Client: The target is a bacteriocin immunity protein from Bacillota.

Target sequence: MFIDKEVAAVRKAKEKELLHLLQEVYHLDTTKKDEKFSQLILSTVYKIENGKNASIECVRLIPFLNQYLLSAPSKELVDLQTFLQRESNFYRGWISFFSWF

Starting binder: SPVLSADDDRELFDYFIEMWEIDAKYLSGKARAELERAIAFMKREFEKSGSIDAVLEALAKEFPQYRERVEEALAAQ

Structure prediction before any mutation:
Amino acid sequence: MFIDKEVAAVRKAKEKELLHLLQEVYHLDTTKKDEKFSQLILSTVYKIENGKNASIECVRLIPFLNQYLLSAPSKELVDLQTFLQRESNFYRGWISFFSWF
Amino acid sequence: SPVLSADDDRELFDYFIEMWEIDAKYLSGKARAELERAIAFMKREFEKSGSIDAVLEALAKEFPQYRERVEEALAAQ
């Protein structure tokens, strides 16, 4: 209640930045050639546009992006990775606790 | 640092529990039973507090085998 406006503003800014980065990656020629990765990007956009929490989608997406970056590096993918790493880092204690990796 | 609402905490908690529920399926016997007991405890504690940090603190008190791991996780947050 007393912080609902601030929470909504932070969520909306985060959503906007993530959607922009996903759009930049989606339009790469290398992404277009990889149907599975293209569908992962589209499904992530769809989830965020339909109200899924962007921070949680960052946590879900980062291992796939890390794997893909090894095979197809680009500025757009690095920018996305940097964003995902920053967002997941806020949860690194919880991720470490709940994860076997 | 990001600001989370109560709905965000629940969605993230549910995701973490899903990870452990999947991991539990690869265990058997006593190890599986112990993990499932910890999962059930954490779900019950989250219904009380709505806070992942509070759930982990409670887990460390009730399940001493997780104490050191919880302390490390909370220090990293």
């Amino acid at each position: 209640m007393f912080i609902d406006k601030e929470v909504a503003a932070v969520r909306k800014a985060k959503e906007k930045e993530l959607l922009h980065l996903l759009q930049e990656v989606y339009h790469l020629d290398t992404t277009k050639k990889d149907e599975k990765f293209s569908q992962l990007i589209l499904s992530t956009v769809y989830k965020i546009e339909n109200g899924k929490n962007a921070s949680i989608e960052c946590v879900r997406l980062i291992p796939f992006l890390n794997q893909y970056l090894l095979s197809a590096p680009s500025k757009e993918l690095v920018d996305l990775q940097t964003f995902l790493q920053r967002e997941s880092n806020f949860y690194r204690g919880w991720i470490s606790f709940f994860s076997w990796f | 640092s990001p600001v989370l609402s109560a709905d965000d905490d629940r969605e993230l908690f549910d995701y973490f529990i899903e990870m452990w529920e999947i991991d539990a399926k690869y265990l058997s016997g006593k190890a599986r039973a112990e993990l499932e007991r910890a999962i059930a405890f954490m779900k019950r504690e989250f219904e009380k507090s709505g806070s992942i940090d509070a759930v982990l603190e409670a887990l460390a008190k009730e399940f001493p085998q997780y104490r050191e791991r919880v302390e490390e996780a909370l220090a990293a947050q």

Consultant: The structures and binding effects described here may be plausible, but they are predictions, not measurements.

Client: What happens with F16W and D23R in the binder?

Consultant: Predicted affinity is higher, and this mutant becomes the incumbent, the design that further changes build on. Both positions lie in helix 1. W16 keeps the phenylalanine's contacts with target W94, I95 and F98, reaches V59 and hydrogen bonds to S99. Position 23 moves from target W100 to F101, and binder I52 picks up target F98. Either change could be responsible.

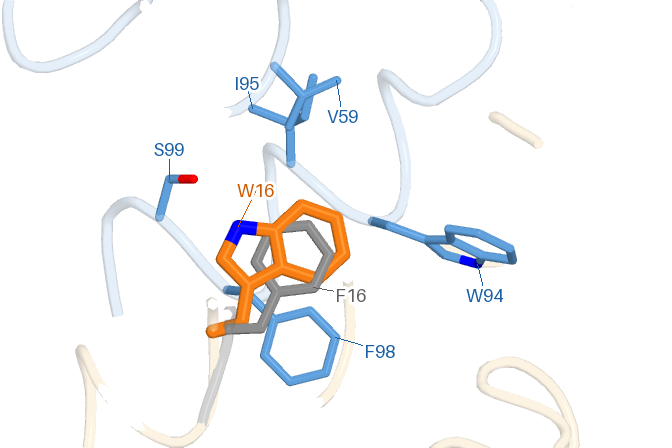
F16W, with the old binder overlaid on the new pose: old side chain gray, new one orange, and target V59, W94, I95, F98 and S99 blue. Each close-up shows one of several predicted models, with close polar atoms joined by dashes; a bond that most other predictions lack is treated as absent in the text.

Client: And reverting with W16F while adding D53I?

Consultant: That gives a large predicted loss, with no reliable binding arrangement. In the incumbent, D53 in helix 3 lies against target W94 and hydrogen bonds to it. An isoleucine side chain cannot form that bond, which may matter, though the reversion clouds the comparison.

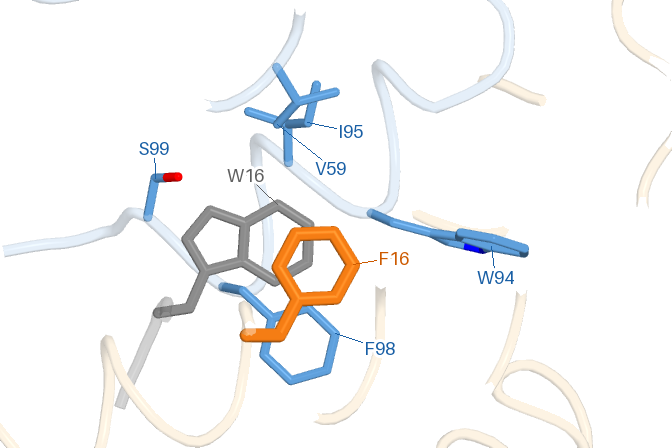
W16F beside target V59, W94, I95, F98 and S99.

Client: What about L35Y with A73L?

Consultant: The modelled interface deteriorates sharply, and the binder's placement becomes uncertain. Binder L35 in helix 2 normally touches target F101, while A73 in helix 4 sits against target G93. Alanine facing glycine lets two helices approach closely, so leucine might push them apart. The larger tyrosine could also interfere.

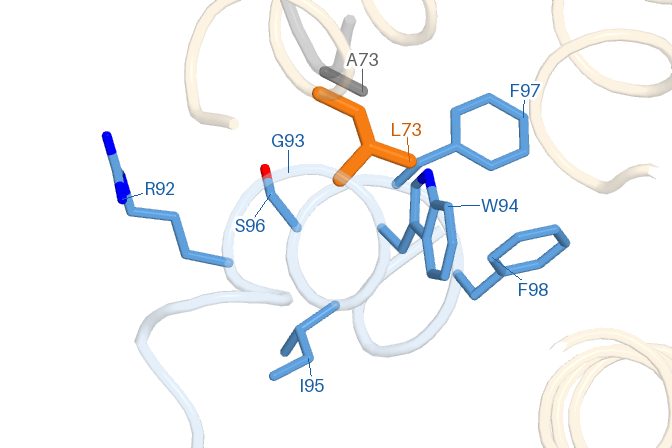
A73L overlaid on the earlier pose, with target R92 through F98.

Client: Suppose A73L comes with D53S instead.

Consultant: The predicted effect is again strongly negative, with no dependable complex to inspect. Serine is shorter than aspartate and uncharged, so it may hold target W94 poorly, and crowding at target G93 remains possible. Neither change is isolated.

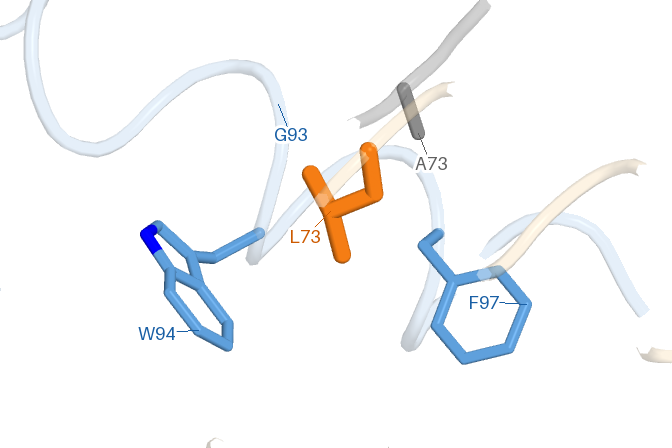
A73L near target G93, W94 and F97.

Client: How does P2E with W16F fare?

Consultant: Predicted affinity is about the same, so the incumbent stays. In the binder's opening loop, E2 keeps proline's contact with target F90 and adds a salt bridge to K14 and a hydrogen bond to S55, but approaches the like-charged E87. Binder F16 gives up target V59 and S99. These effects may cancel. Since the reversion is tolerated here, D53I looks the likelier cause of the earlier predicted loss.

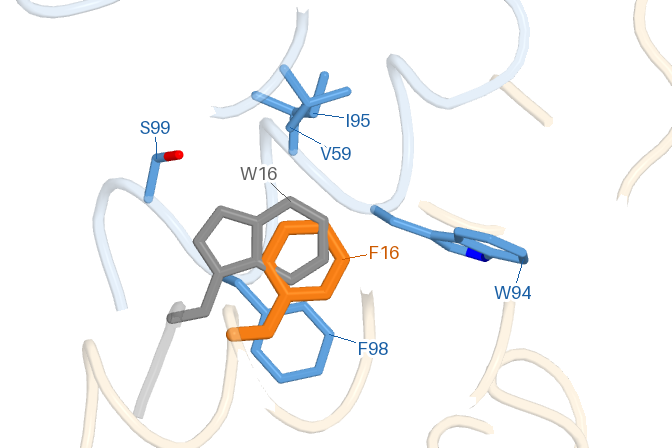
W16F among target V59, W94, I95, F98 and S99.

Client: What do W20F and L59V do?

Consultant: They lower predicted affinity, and the mutant cannot be placed with confidence. The incumbent's W20 in helix 1 contacts target F97, F98 and F101 and hydrogen bonds to the F98 backbone, while its L59 in helix 3 rests on target F97. Phenylalanine cannot donate that bond, and valine may fall short of F97, but which matters is unclear.

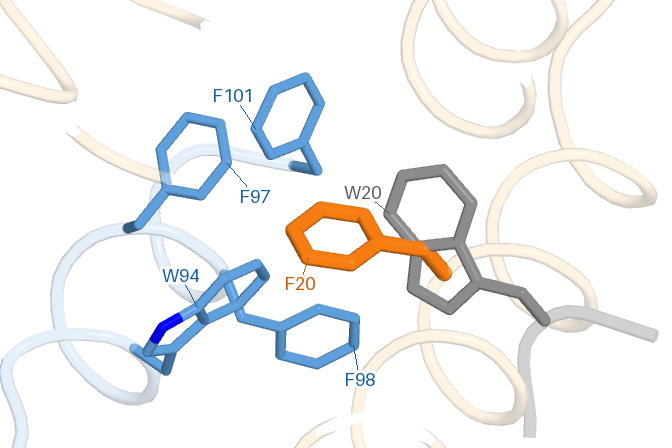
W20F with target W94, F97, F98 and F101.

Client: And L12Y together with A73L?

Consultant: A large predicted loss follows, without a trustworthy structure. Binder L12 in helix 1 nestles among target I56, V59, Y91 and W94, where a rigid ring with a hydroxyl may fit badly. However, A73L has now fared poorly with three different partners, which casts suspicion on it.

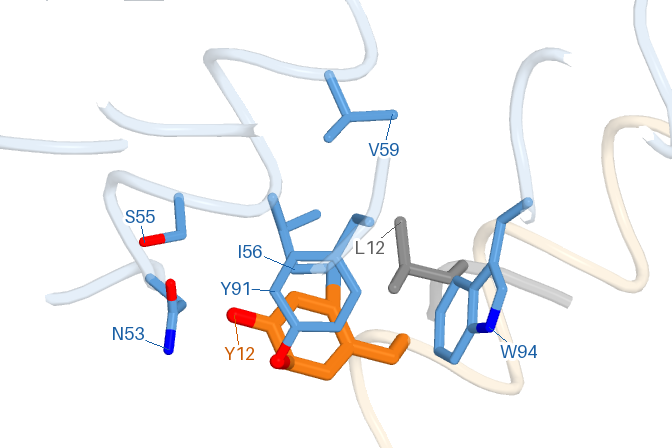
L12Y amid target N53, S55, I56, V59, Y91 and W94.

Client: What about the neighbouring changes R69I and V70I?

Consultant: Predicted affinity is much lower, and no convincing complex emerges. Both helix 4 residues lean on target F97 in the incumbent, and R69 also hydrogen bonds to its backbone. Isoleucine at 69 removes the long reach and polar tip, while extra bulk at 70 might crowd the ring.

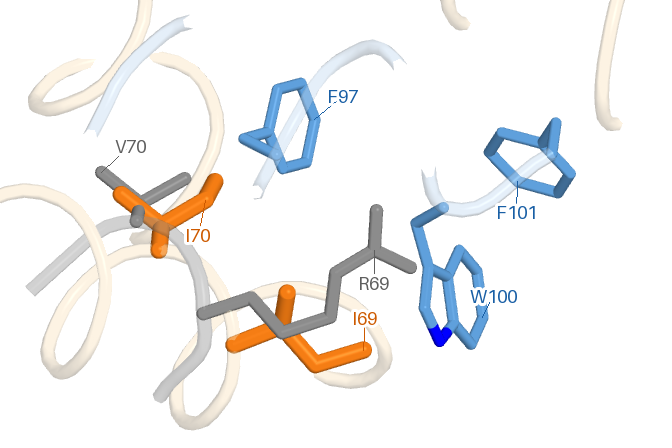
R69I and V70I beside target F97, W100 and F101.

Client: How about W16R and A76L?

Consultant: The predicted effect is strongly negative, leaving the new contacts unknown. Arginine would bring a charge into the hydrophobic patch of target V59, W94, I95 and F98, which is probably costly. Binder A76 in helix 4 bonds to target R92 through its backbone, something leucine could in principle preserve.

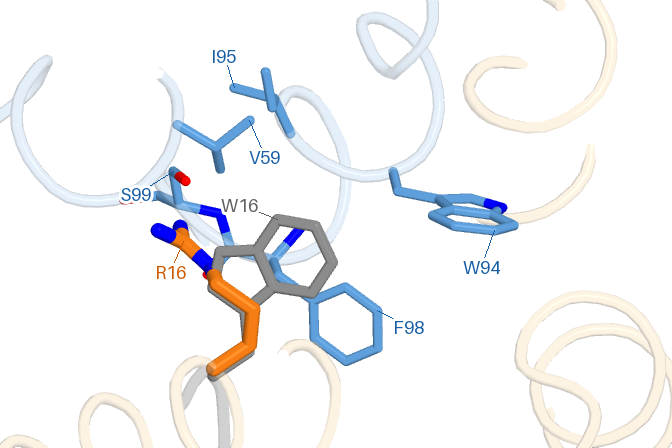
W16R overlaid on the earlier pose, with target V59, W94, I95, F98 and S99.

Client: What comes of L4A with L56Y?

Consultant: The modelled interface deteriorates greatly, and its geometry is unresolved. The incumbent's loop residue L4 covers target F90, Y91 and W94, and its L56 in helix 3 meets target F97 and F98. Alanine may leave a gap at one site while tyrosine overfills the other.

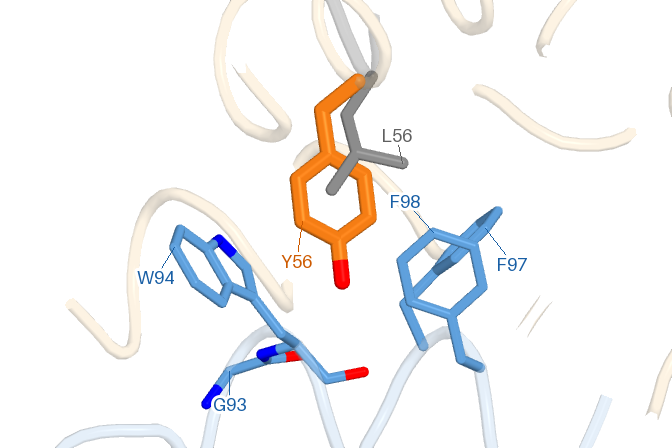
L56Y overlaid on the earlier pose, with target G93, W94, F97 and F98.

Client: And W16F paired with R23M?

Consultant: This is a predicted loss. Binder F16 again lets go of target V59 and S99, and M23 contacts target W100 where arginine met F101. Binder W20 and L35 also gain contact with W100, apparently without compensating. Given the neutral result for W16F with P2E, losing arginine may be the problem, although E2 could have masked a cost of the reversion.

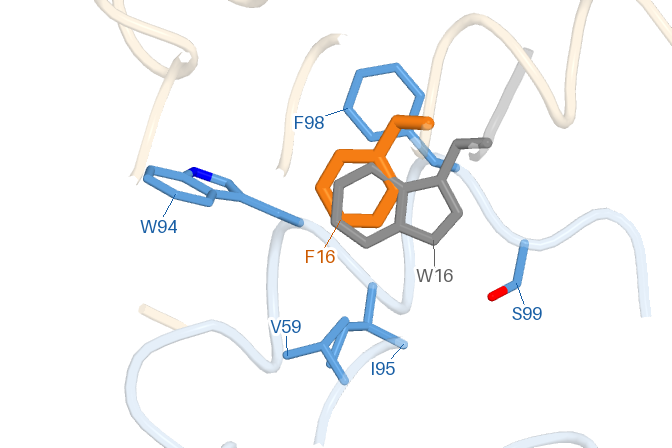
W16F facing target V59, W94, I95, F98 and S99.

Client: What happens with D8E and W20V?

Consultant: The modelled interface improves, making this the new incumbent. In helix 1, D8 only grazes target N53 and I56 in the previous incumbent. The longer glutamate settles against both, hydrogen bonds to N53 and forms a salt bridge with target R11. Binder V20 keeps only target F101 of the tryptophan's partners, while binder Y66 gains target W100 and F101. Better reach at 8 and repacking around 20 are both plausible causes. The tryptophan is evidently dispensable here, which points back at L59V in the earlier pair.

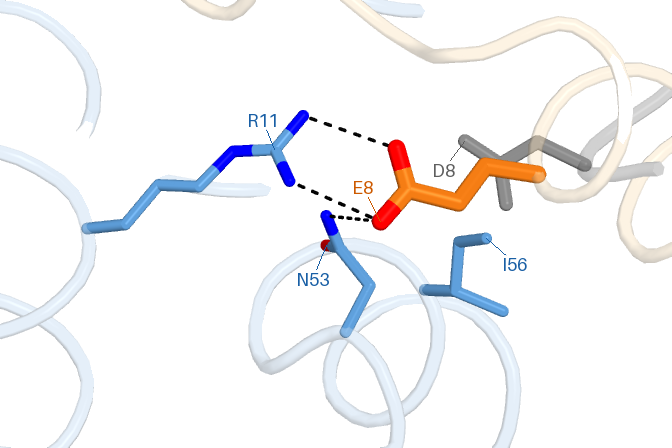
D8E with target R11, N53 and I56.

Client: From there, what about E8M and E11W?

Consultant: Predicted affinity is far lower, with no well-defined binding mode. In the incumbent's helix 1, E8 pairs with target R11, and E11 with target K52 and R60. Both replacements are uncharged, so they cannot make these salt bridges. That probably outweighs any relief of repulsion between binder E11 and target E57.

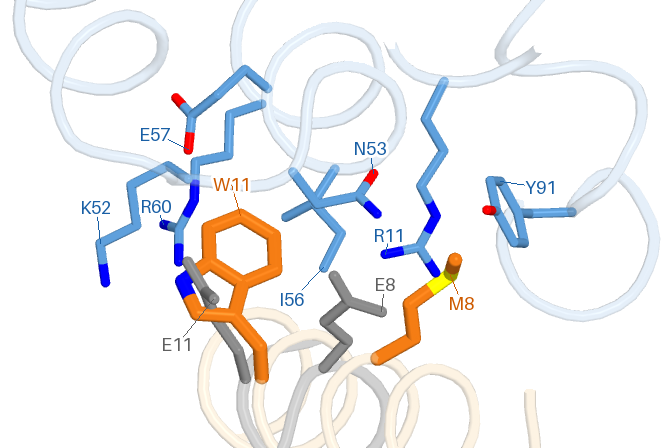
E11W and E8M overlaid on the earlier pose, near target R11, K52, N53, I56, E57 and R60.

Client: And E11W with R69W?

Consultant: Another large predicted loss, and the docking is unreliable. Binder E8 remains, but position 11 still forfeits the charge that suits target K52 and R60. Binder R69 lies along target F97 and W100, where a broad, rigid indole may not substitute for a flexible chain.

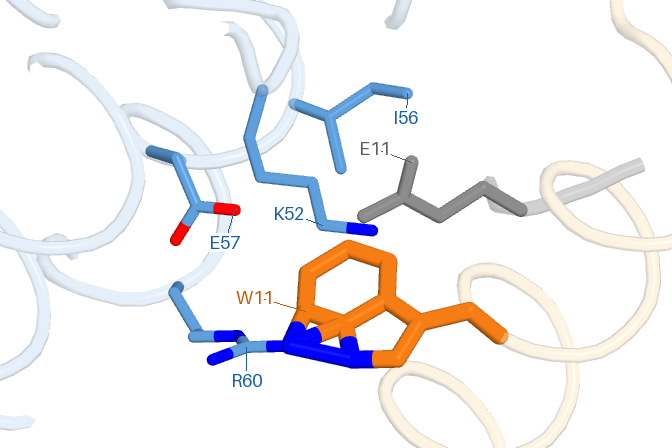
E11W beside target K52, I56, E57 and R60.

Client: What do R23H and A73Y give?

Consultant: Their predicted effect is strongly negative, and no credible arrangement appears. Binder R23 rests on target F101 and hydrogen bonds to its backbone, which the shorter histidine may not reach. Tyrosine at 73 again puts bulk opposite target G93, consistent with the A73L mutants.

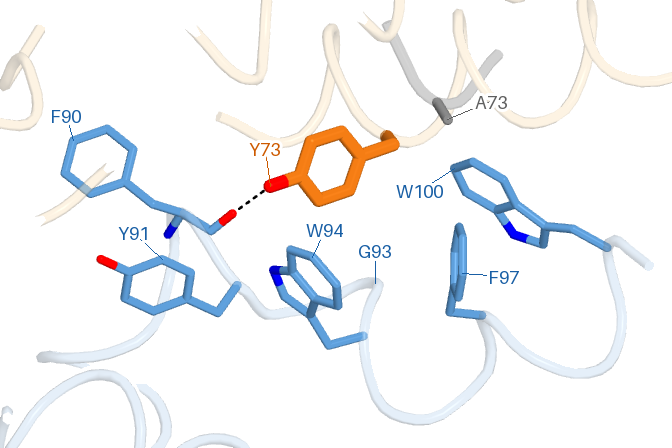
A73Y near target F90, Y91, G93, W94, F97 and W100.

Client: How does W16L with R69K fare?

Consultant: It brings a large predicted gain, and both changes join the incumbent. Binder L16 retains target I95 and F98 but releases V59 and W94. Nearby, binder F13 and I17 now meet target F98, and binder M19 meets target S99. K69 keeps the arginine's contacts with target F97 and W100 and adds a hydrogen bond to S96. The smaller leucine may let helix 1 settle more snugly while lysine supplies a polar anchor, but their contributions cannot be separated.

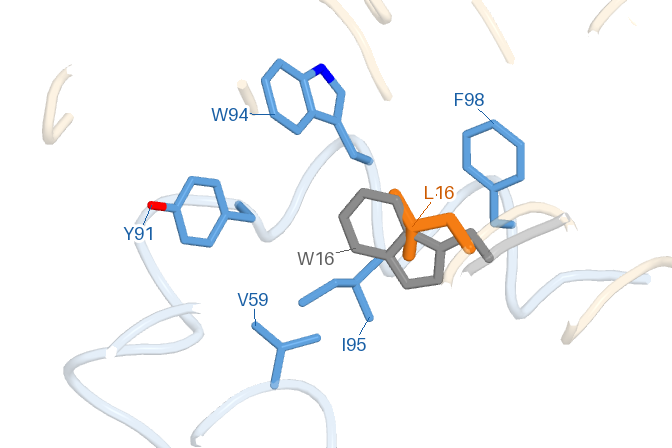
W16L among target V59, Y91, W94, I95 and F98.

Client: What about P2M and L12M?

Consultant: The modelled interface deteriorates. Binder M2 loses proline's contact with target F90 and merely brushes R11, K14 and Y91. Binder M12 keeps target Y91 and W94 and adds I56, yet packing is lost between binder I17 and target F98, and between binder D53 and target W94. A looser loop or a shifted helix could explain it.

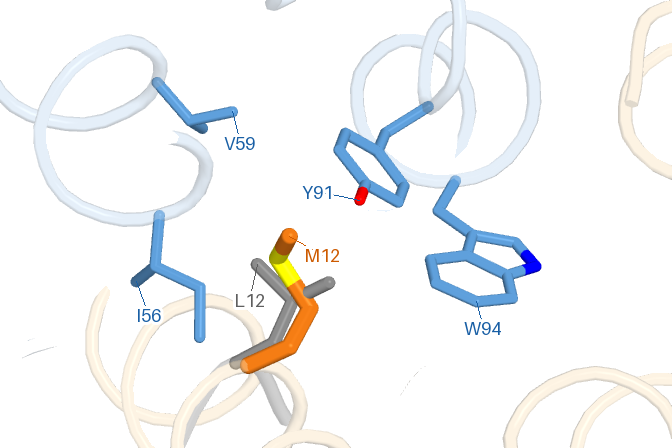
L12M with target I56, V59, Y91 and W94.

Client: And A76K with Q77L?

Consultant: Predicted affinity is much lower. The binder's terminal Q77 hydrogen bonds to the backbone of target F90, G93 and W94. Leucine touches G93 and W94 but makes none of those bonds, a likely source of the penalty. Binder K76 keeps the backbone bond to target R92 and gains a bond to S96, but binder K69 loses its own to that serine.

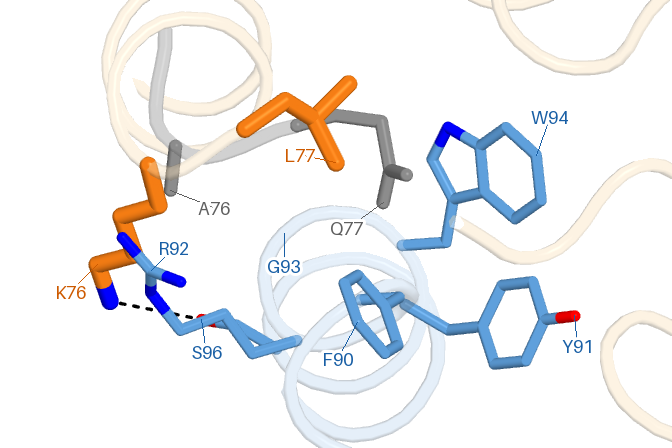
Q77L and A76K beside target F90, Y91, R92, G93, W94 and S96.

Client: Which design comes out best overall?

Consultant: The incumbent carrying D8E, F16L, W20V, D23R and R69K. Its predicted affinity is far higher than the starting binder's, and its interface is modelled with confidence.

Its sequence: SPVLSADEDRELFDYLIEMVEIRAKYLSGKARAELERAIAFMKREFEKSGSIDAVLEALAKEFPQYREKVEEALAAQ

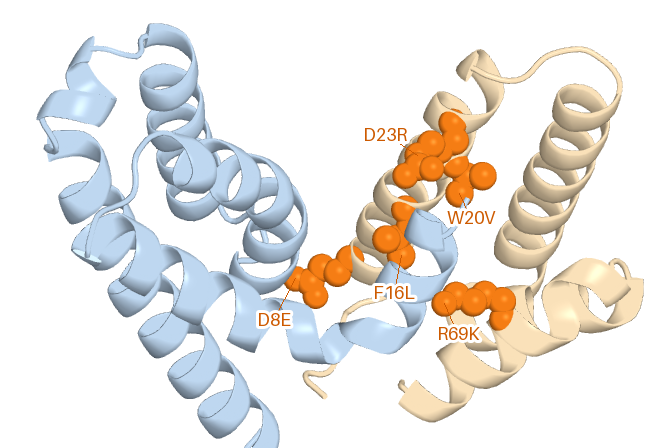
The whole final complex, with the target pale blue, the binder pale orange and side chains that differ from the start as orange spheres.

Client: So what does this target want from a binder?

Consultant: The predictions favor well-fitted hydrophobic side chains around the target's aromatic stretch from Y91 to F101. Binder L12 covers target Y91 and W94, binder L56, L59 and V70 surround target F97, and moderate sizes suffice at binder 16 and 20, where leucine and valine serve in the best design.

Around that core, they favor glutamates at binder 8 and 11 for target R11, K52 and R60, aspartate at 53 for target W94, arginine at 23 for target F101, lysine at 69 for target S96, and glutamine at 77 for the target backbone.

They disfavor bulk at binder 73 opposite target G93, a charge at 16, and hydrophobic replacements for those polar anchors. Because every mutant carries two changes, each preference remains an inference, firmest where different pairings agree, as for keeping alanine at 73.